The target is a GyrI-like domain-containing protein from Euryarchaeota: MEIKLKKTEEKQVAYIFYTGPVEDMGDLIGEIVDWMMAQNVEMTGPPYSAYYTSPAEVAPQDMQYEMGVPFAGQASEAGKVKIKTMPVQKVISAIHKGPYSEVGPVYEVLMNKVIEDGYQMIGAPIEIYFNSPMEVPESDLLTEIQFPVVKI

The starting binder is a nanobody, numbered sequentially along the chain: QVQLVESGGGLVQAGGSLRLSCAASERLSRYYVMGWFRQAPGKEREFVAAINHSGDRTDYADSVKGRFTISRDNNKNTISLQMNSLKPEDTAVYYCAARFNFSSDNSEKRYRHWGQGTQVTVSS

Co-folded model of the target and the binder:
Amino acid sequence: MEIKLKKTEEKQVAYIFYTGPVEDMGDLIGEIVDWMMAQNVEMTGPPYSAYYTSPAEVAPQDMQYEMGVPFAGQASEAGKVKIKTMPVQKVISAIHKGPYSEVGPVYEVLMNKVIEDGYQMIGAPIEIYFNSPMEVPESDLLTEIQFPVVKI
Amino acid sequence: QVQLVESGGGLVQAGGSLRLSCAASERLSRYYVMGWFRQAPGKEREFVAAINHSGDRTDYADSVKGRFTISRDNNKNTISLQMNSLKPEDTAVYYCAARFNFSSDNSEKRYRHWGQGTQVTVSS
């Protein structure tokens, strides 16, 4: 597994903050896509999630996370959809190839790397979804996991 | 707004065939998996079939495998359901529906957009 230290790009995102099971994420992205169509704006990159709680620590219905989509153009917030700018961040990251349910070992490897290299996490872990299960078999799903960090 | 319009329903004898169509807006079809559901009187609406945007991934309910074929015509922005070897238990209102293509979950609750439905009646 290749681990990378890199800087992200600044981007405008449309997102929904949500409390509930993670299997609801497709519904959240669908709501954002419907909003984008109504606002006549364009998706500029893959969807992401940011996790504010851990499934090891809370029940599924109590998970807190956001789902979002980067976009270009002028738009107004509506309903649950909010707009923010994600800043440039330094991240330690890796790409997971395979089913979403098998992502846990990647988190362990990244956490160990953060500690070994003297970094401190400064934000929620981010997952970026480069393809979908309706495009490829689960064994070919590509998810980037990013840990936002600062050097101690 | 997203619009889904079904057509092609009607009365057919058992063993016969029928082809349903659903027209969708071009913007919806790019980002969504399209599918068919059906609801018999007194029953819950059930999944029938789904197809992705490129047409190369499909899914079917066990009760219709081998008899029904979902297909897609991206030039016309339509999907179709070819129904062969029809049985009286296929009698239902058939709904065209769409969900975001992020998941393989075909549960009714994942489908965000729905047509008004078309009646299919299969006589014995």

All structures and outcomes here are computed predictions, not measurements.

## Mutant 1

Are N101H and R112Y, both in CDR3, predicted to strengthen binding?

No, it gets far weaker. The starting design, our template, uses N101 to hydrogen-bond to target S132 and R112 to form a salt bridge with target D34. Tyrosine cannot supply that charge, but the mutant has no reliable placement, so neither edit can be singled out.

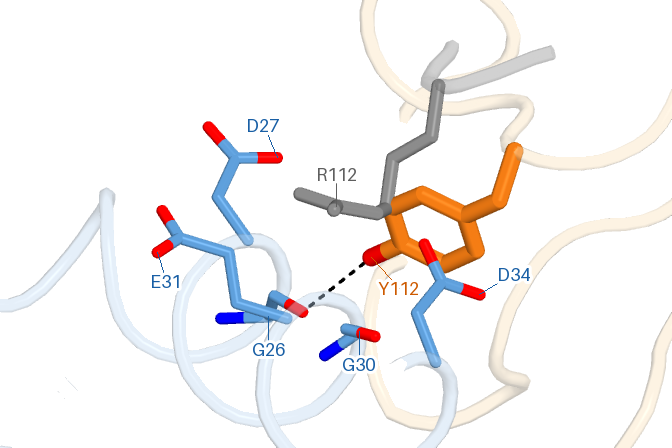
R112Y near target G30, E31 and D34, with old side chains gray, new ones orange and target residues blue. Only one of the repeated predictions is pictured each time, with dashes for its possible hydrogen bonds; the description keeps to bonds found in a majority of the models.

## Mutant 2

Is R57Y (CDR2) with R110N (CDR3) a predicted gain, loss or neutral change?

A large loss, with no dependable pose. In the template, R57 rests against target M134, and R110 pairs with target D24 and D27. Removing a positive charge beside those acids plausibly hurts.

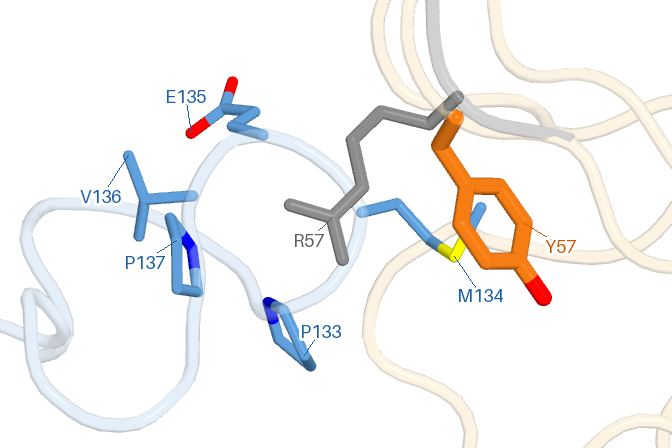
R57Y overlaid on the template's pose, near target M134 and E135.

## Mutant 3

Is binding expected to improve with V33A (CDR1) and S103I (CDR3)?

No, it is far worse. Binder V33 leans on target M134, while S103 only grazes P133 and M134. Alanine may cover the methionine too thinly, though the new arrangement is uncertain.

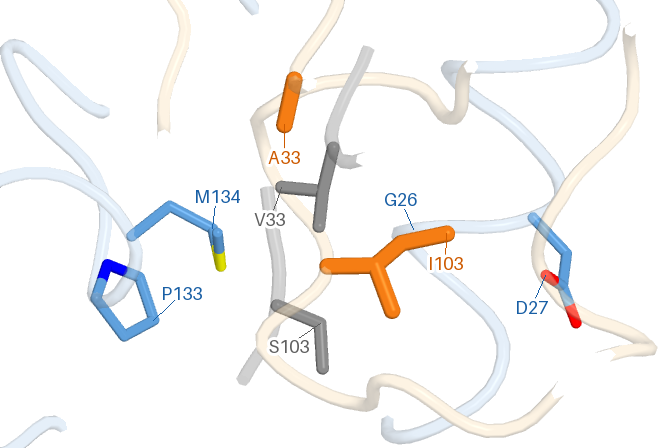
S103I and V33A near target P133 and M134.

## Mutant 4

What do S104R and K109T, in CDR3, do to the modelled interaction?

They loosen it greatly, leaving no convincing pose. S104 only brushed target P133 and M134, and K109 had no lasting contact, so the old contacts do not explain this.

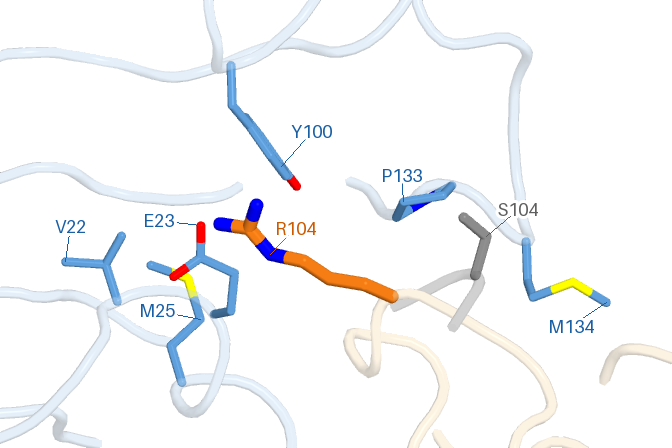
S104R near target E23, P133 and M134.

## Mutant 5

Do V33A and N101Y strengthen the predicted hold?

No, it weakens sharply, and the placement becomes unreliable. Both original side chains touch target M134. Shrinking one and enlarging the other may spoil the fit around it.

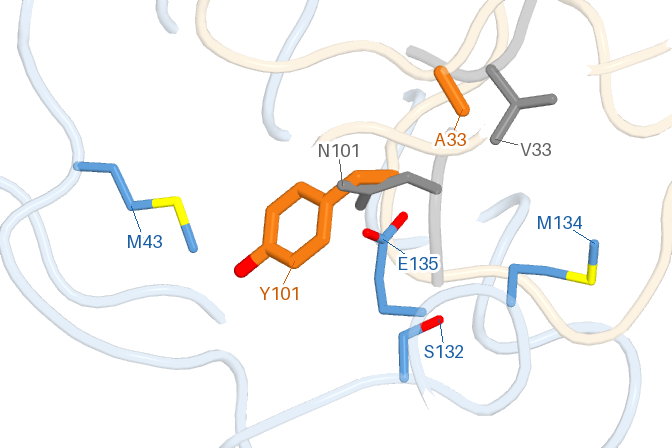
N101Y and V33A near target S132 and M134.

## Mutant 6

Does R57Y with D105S (CDR3) compute as gain, loss or neutral?

A large loss, without a settled pose. D105 had no steady contact, so suspicion falls on replacing R57 beside target M134, although D105 could help shape its loop.

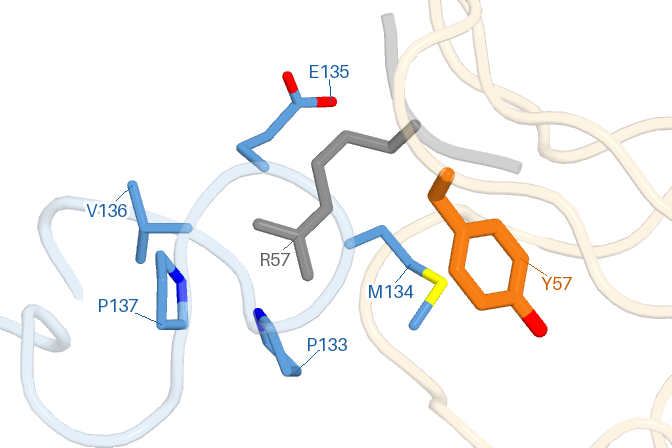
R57Y near target M134, E135 and V136.

## Mutant 7

Is binding predicted to be better with Y31R (CDR1) and N101D?

Yes, better, and this becomes the template. Y31 lay against target V33, whereas R31 skims P47, N131 and S132. N101 bonded to target S132 through its own backbone; D101 hydrogen-bonds to S132 and the M134 backbone. A short hydrogen-bond acceptor seems to suit this loop, though either edit may contribute.

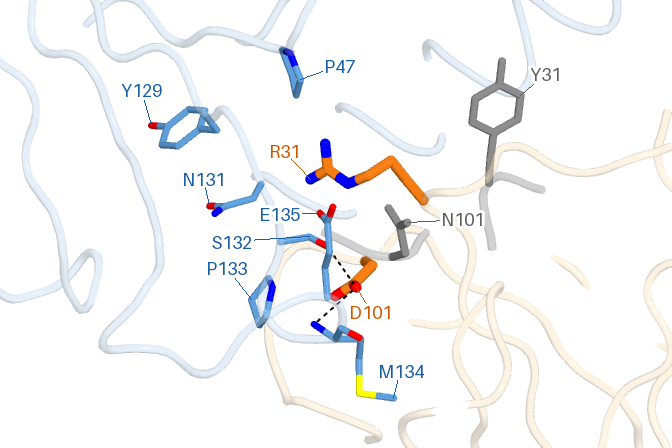
N101D and Y31R near target P47, S132 and M134.

## Mutant 8

How do R99I and D101K, in CDR3, affect the predicted interaction?

They loosen it. Position 99 grazes target M134 either way. K101 gains a salt bridge with target E135 but loses the M134 backbone bond, and binder Y32 lets go of target D34. The new charge pair apparently cannot compensate.

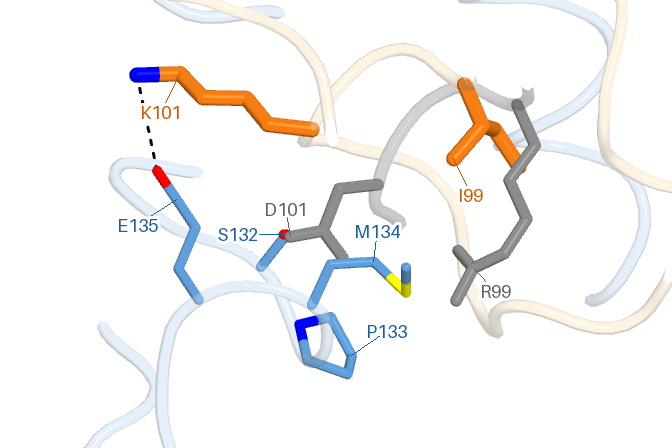
D101K and R99I near target M134 and E135.

## Mutant 9

Are F100Y and R112F, in CDR3, expected to strengthen the grip?

No, it becomes far weaker, with no trustworthy pose. F100 sat against target I29, G30 and V33, a nonpolar patch that may dislike a hydroxyl. Phenylalanine at 112 also cannot keep the salt bridge to target D34.

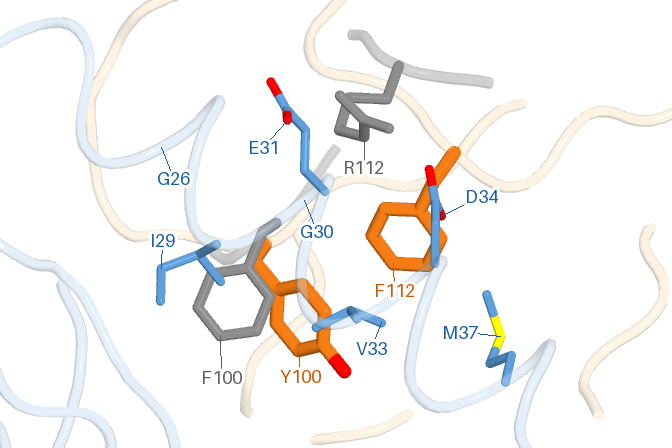
F100Y and R112F near target I29, G30 and D34.

## Mutant 10

Is L28I (CDR1) with A50V (CDR2) a modelled gain, loss or neutral change?

A large gain, and both edits enter the template. Position 28 loses its faint touch on target M37, V50 newly grazes M134, and binder Y32 regains a backbone bond to target G30. These small shifts hardly explain the result; the branched side chains might steady the loops.

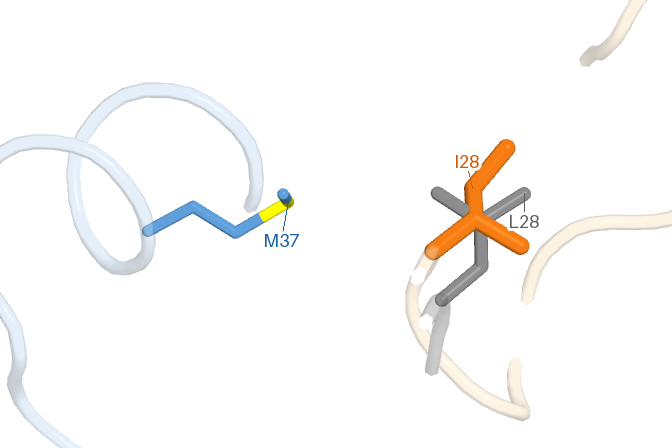
L28I near target M37.

## Mutant 11

Does predicted binding improve with S29K (CDR1) and F100V?

No, it stays about the same, and the template stands. S29 skimmed target V33 and M37; K29 presses against both and hydrogen-bonds to the V41 backbone. The smaller V100 keeps target I29 and G30 but loses V33. Gains and losses may cancel.

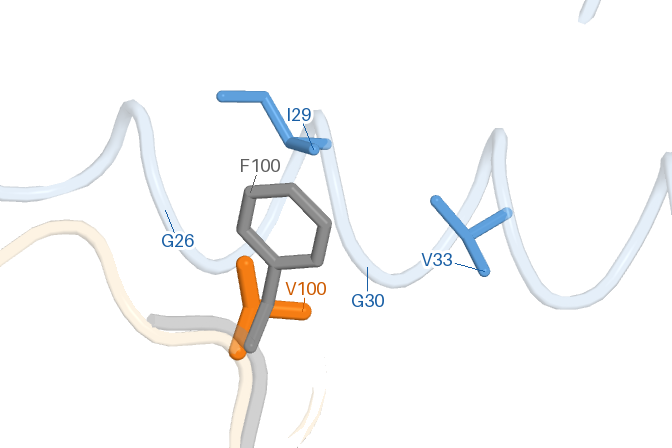
F100V near target I29, G30 and V33.

## Mutant 12

What are N52R (CDR2) and F102Y (CDR3) predicted to do to the interaction?

They loosen it drastically, and no clear pose remains. N52 hydrogen-bonded to the target's M134 backbone, while F102 nestled among target M25, G26, M67, Y100 and Y129. Arginine may be too long, or the hydroxyl unwelcome in that largely hydrophobic pocket.

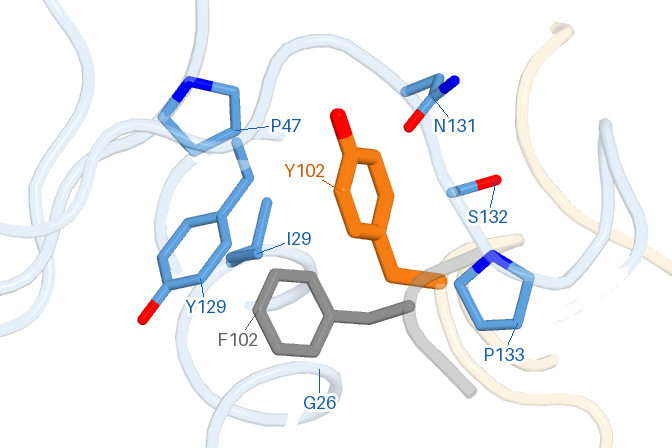
F102Y near target G26, I29 and Y129.

## Mutant 13

Do H53W (CDR2) and F100V strengthen the computed hold?

Yes, and this is the new template. Neither H53 nor W53 makes steady contact. V100 again keeps target I29 and G30, while binder R31 settles against target V33, M43 and P47. Valine may leave it room, but F100V gave no net gain alongside S29K, so the credit is unresolved.

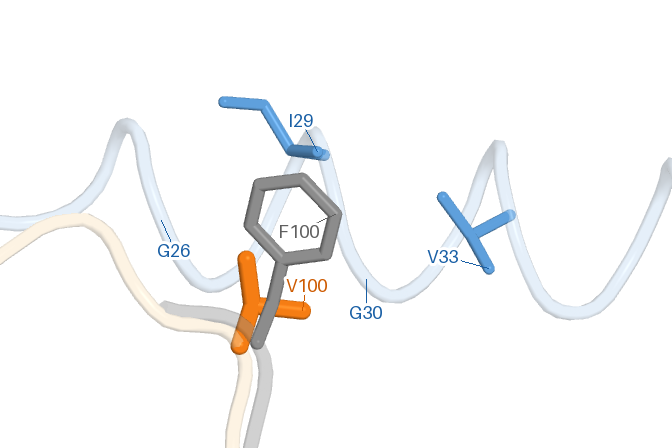
F100V near target G26, I29 and G30.

## Mutant 14

Is R31Y with D101W a predicted gain, loss or neutral change?

A loss. Y31 keeps target V33 and M43 but misses P47. W101 spreads across target I29, M43 and P47, yet it and binder R57 both lose backbone bonds to M134. Extra hydrophobic contact seems a poor substitute.

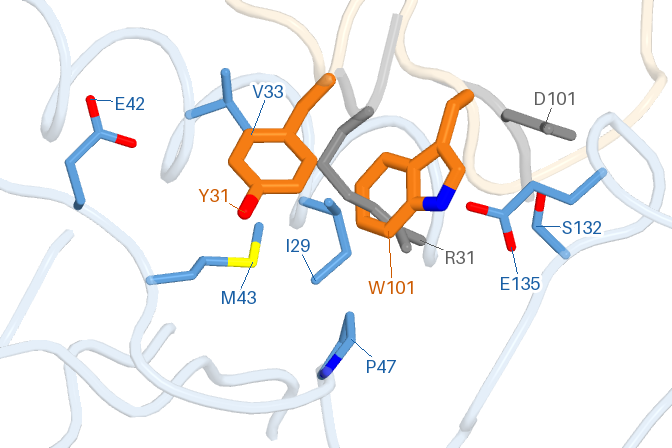
D101W and R31Y near target M43, P47 and S132.

## Mutant 15

Should binding be better with I51R (CDR2) and V100P, as modelled?

No, worse. Position 51 still just brushes target M134. P100 trades target I29 for G26, and neighboring D101 now bonds to S132 through its backbone and approaches the like-charged E135. Rigid proline may distort the loop.

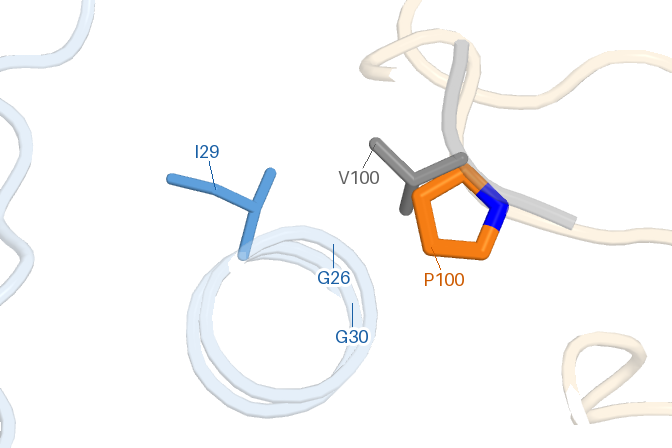
V100P near target G26, I29 and G30.

## Mutant 16

What do D101L and S103L do to the expected interaction?

They loosen it greatly. S103 only grazed target P133; L103 reaches M25, Y100 and Y129, while binder F102 loses M25. L101 gives up the bond to the target's M134 backbone. Lost polar anchoring and competition for the pocket may both matter.

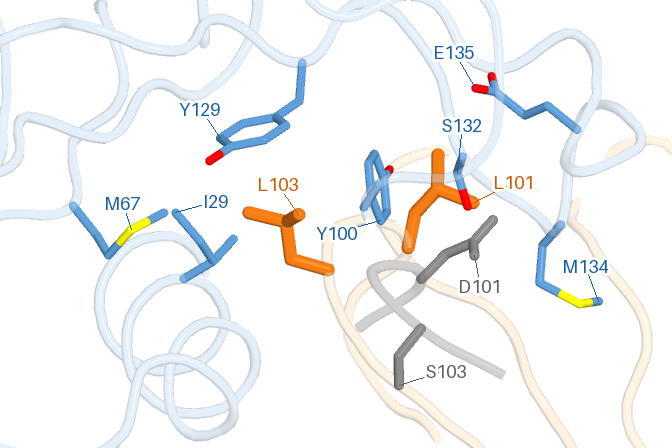
D101L and S103L near target Y100, Y129 and S132.

## Mutant 17

Do S29N and S103Q strengthen predicted binding?

No, it weakens. N29 sits closer than serine to target V33 and M37, and Q103 touches G26 and P133 only lightly. Binder V100 slips off target I29 and D101 off P133, suggesting a less favorable seat for CDR3.

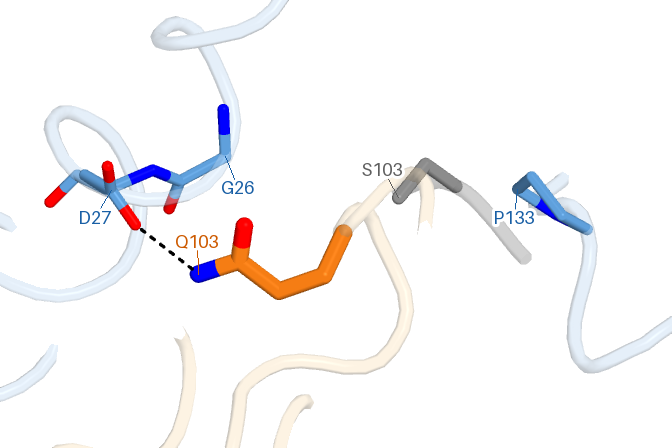
S103Q near target G26 and P133.

## Mutant 18

Does R31N with R57Y compute as gain, loss or neutral?

A large loss. The shorter N31 leaves target V33 and P47 and merely skims M43. Y57 touches target M134 but lacks arginine's bond to its backbone and reach to E135 and V136. D101 loses its M134 bond too. Every mutant carrying R57Y fares far worse, though always with a second edit.

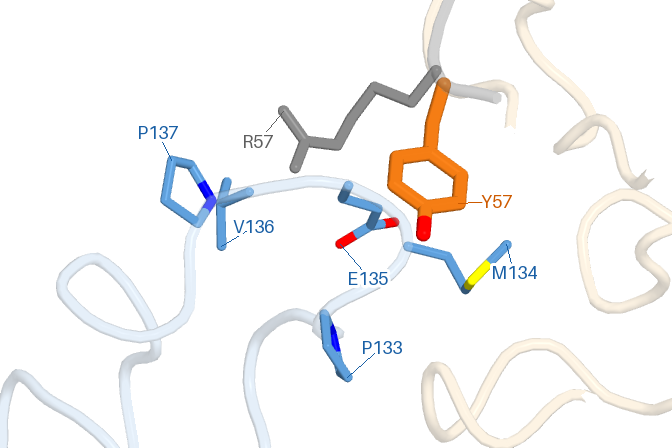
R57Y near target M134, E135 and V136.

## What the target wants

The best design is mutant 13, carrying L28I, Y31R, A50V, H53W, F100V and N101D, and it is predicted to bind far better than the start: QVQLVESGGGLVQAGGSLRLSCAASERISRRYVMGWFRQAPGKEREFVAVINWSGDRTDYADSVKGRFTISRDNNKNTISLQMNSLKPEDTAVYYCAARVDFSSDNSEKRYRHWGQGTQVTVSS

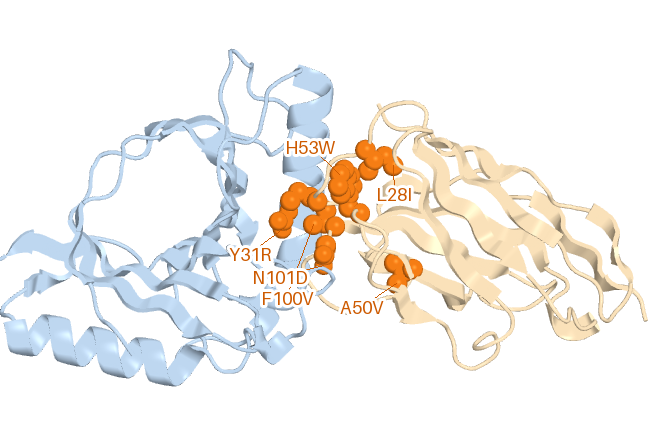
The final complex, with the target pale blue, the binder pale orange and changed side chains as orange spheres.

Along the target's helix, the predictions favor binder R110 and R112 against the acids D24, D27 and D34, with binder Y32 and H113 also hydrogen-bonding to D34. They favor a compact hydrophobic residue at binder 100 over target I29 and G30, phenylalanine at 102 in the pocket by M25 and Y129, and a long arginine at 31 reaching V33, M43 and P47.

At the target's S132–M134 loop, they favor aspartate at binder 101, asparagine at 52 and arginine at 57, all bonding to the M134 backbone, with binder V33 against that methionine. I28, V50 and W53 accompany predicted gains despite little direct contact.

Since edits always come in pairs, individual verdicts remain inferences. The predictions discourage removing the interface arginines, placing bulky or positive residues at 101, putting proline at 100 and enlarging S103. Added contacts tend not to pay when the hydrogen bonds to target M134 are lost.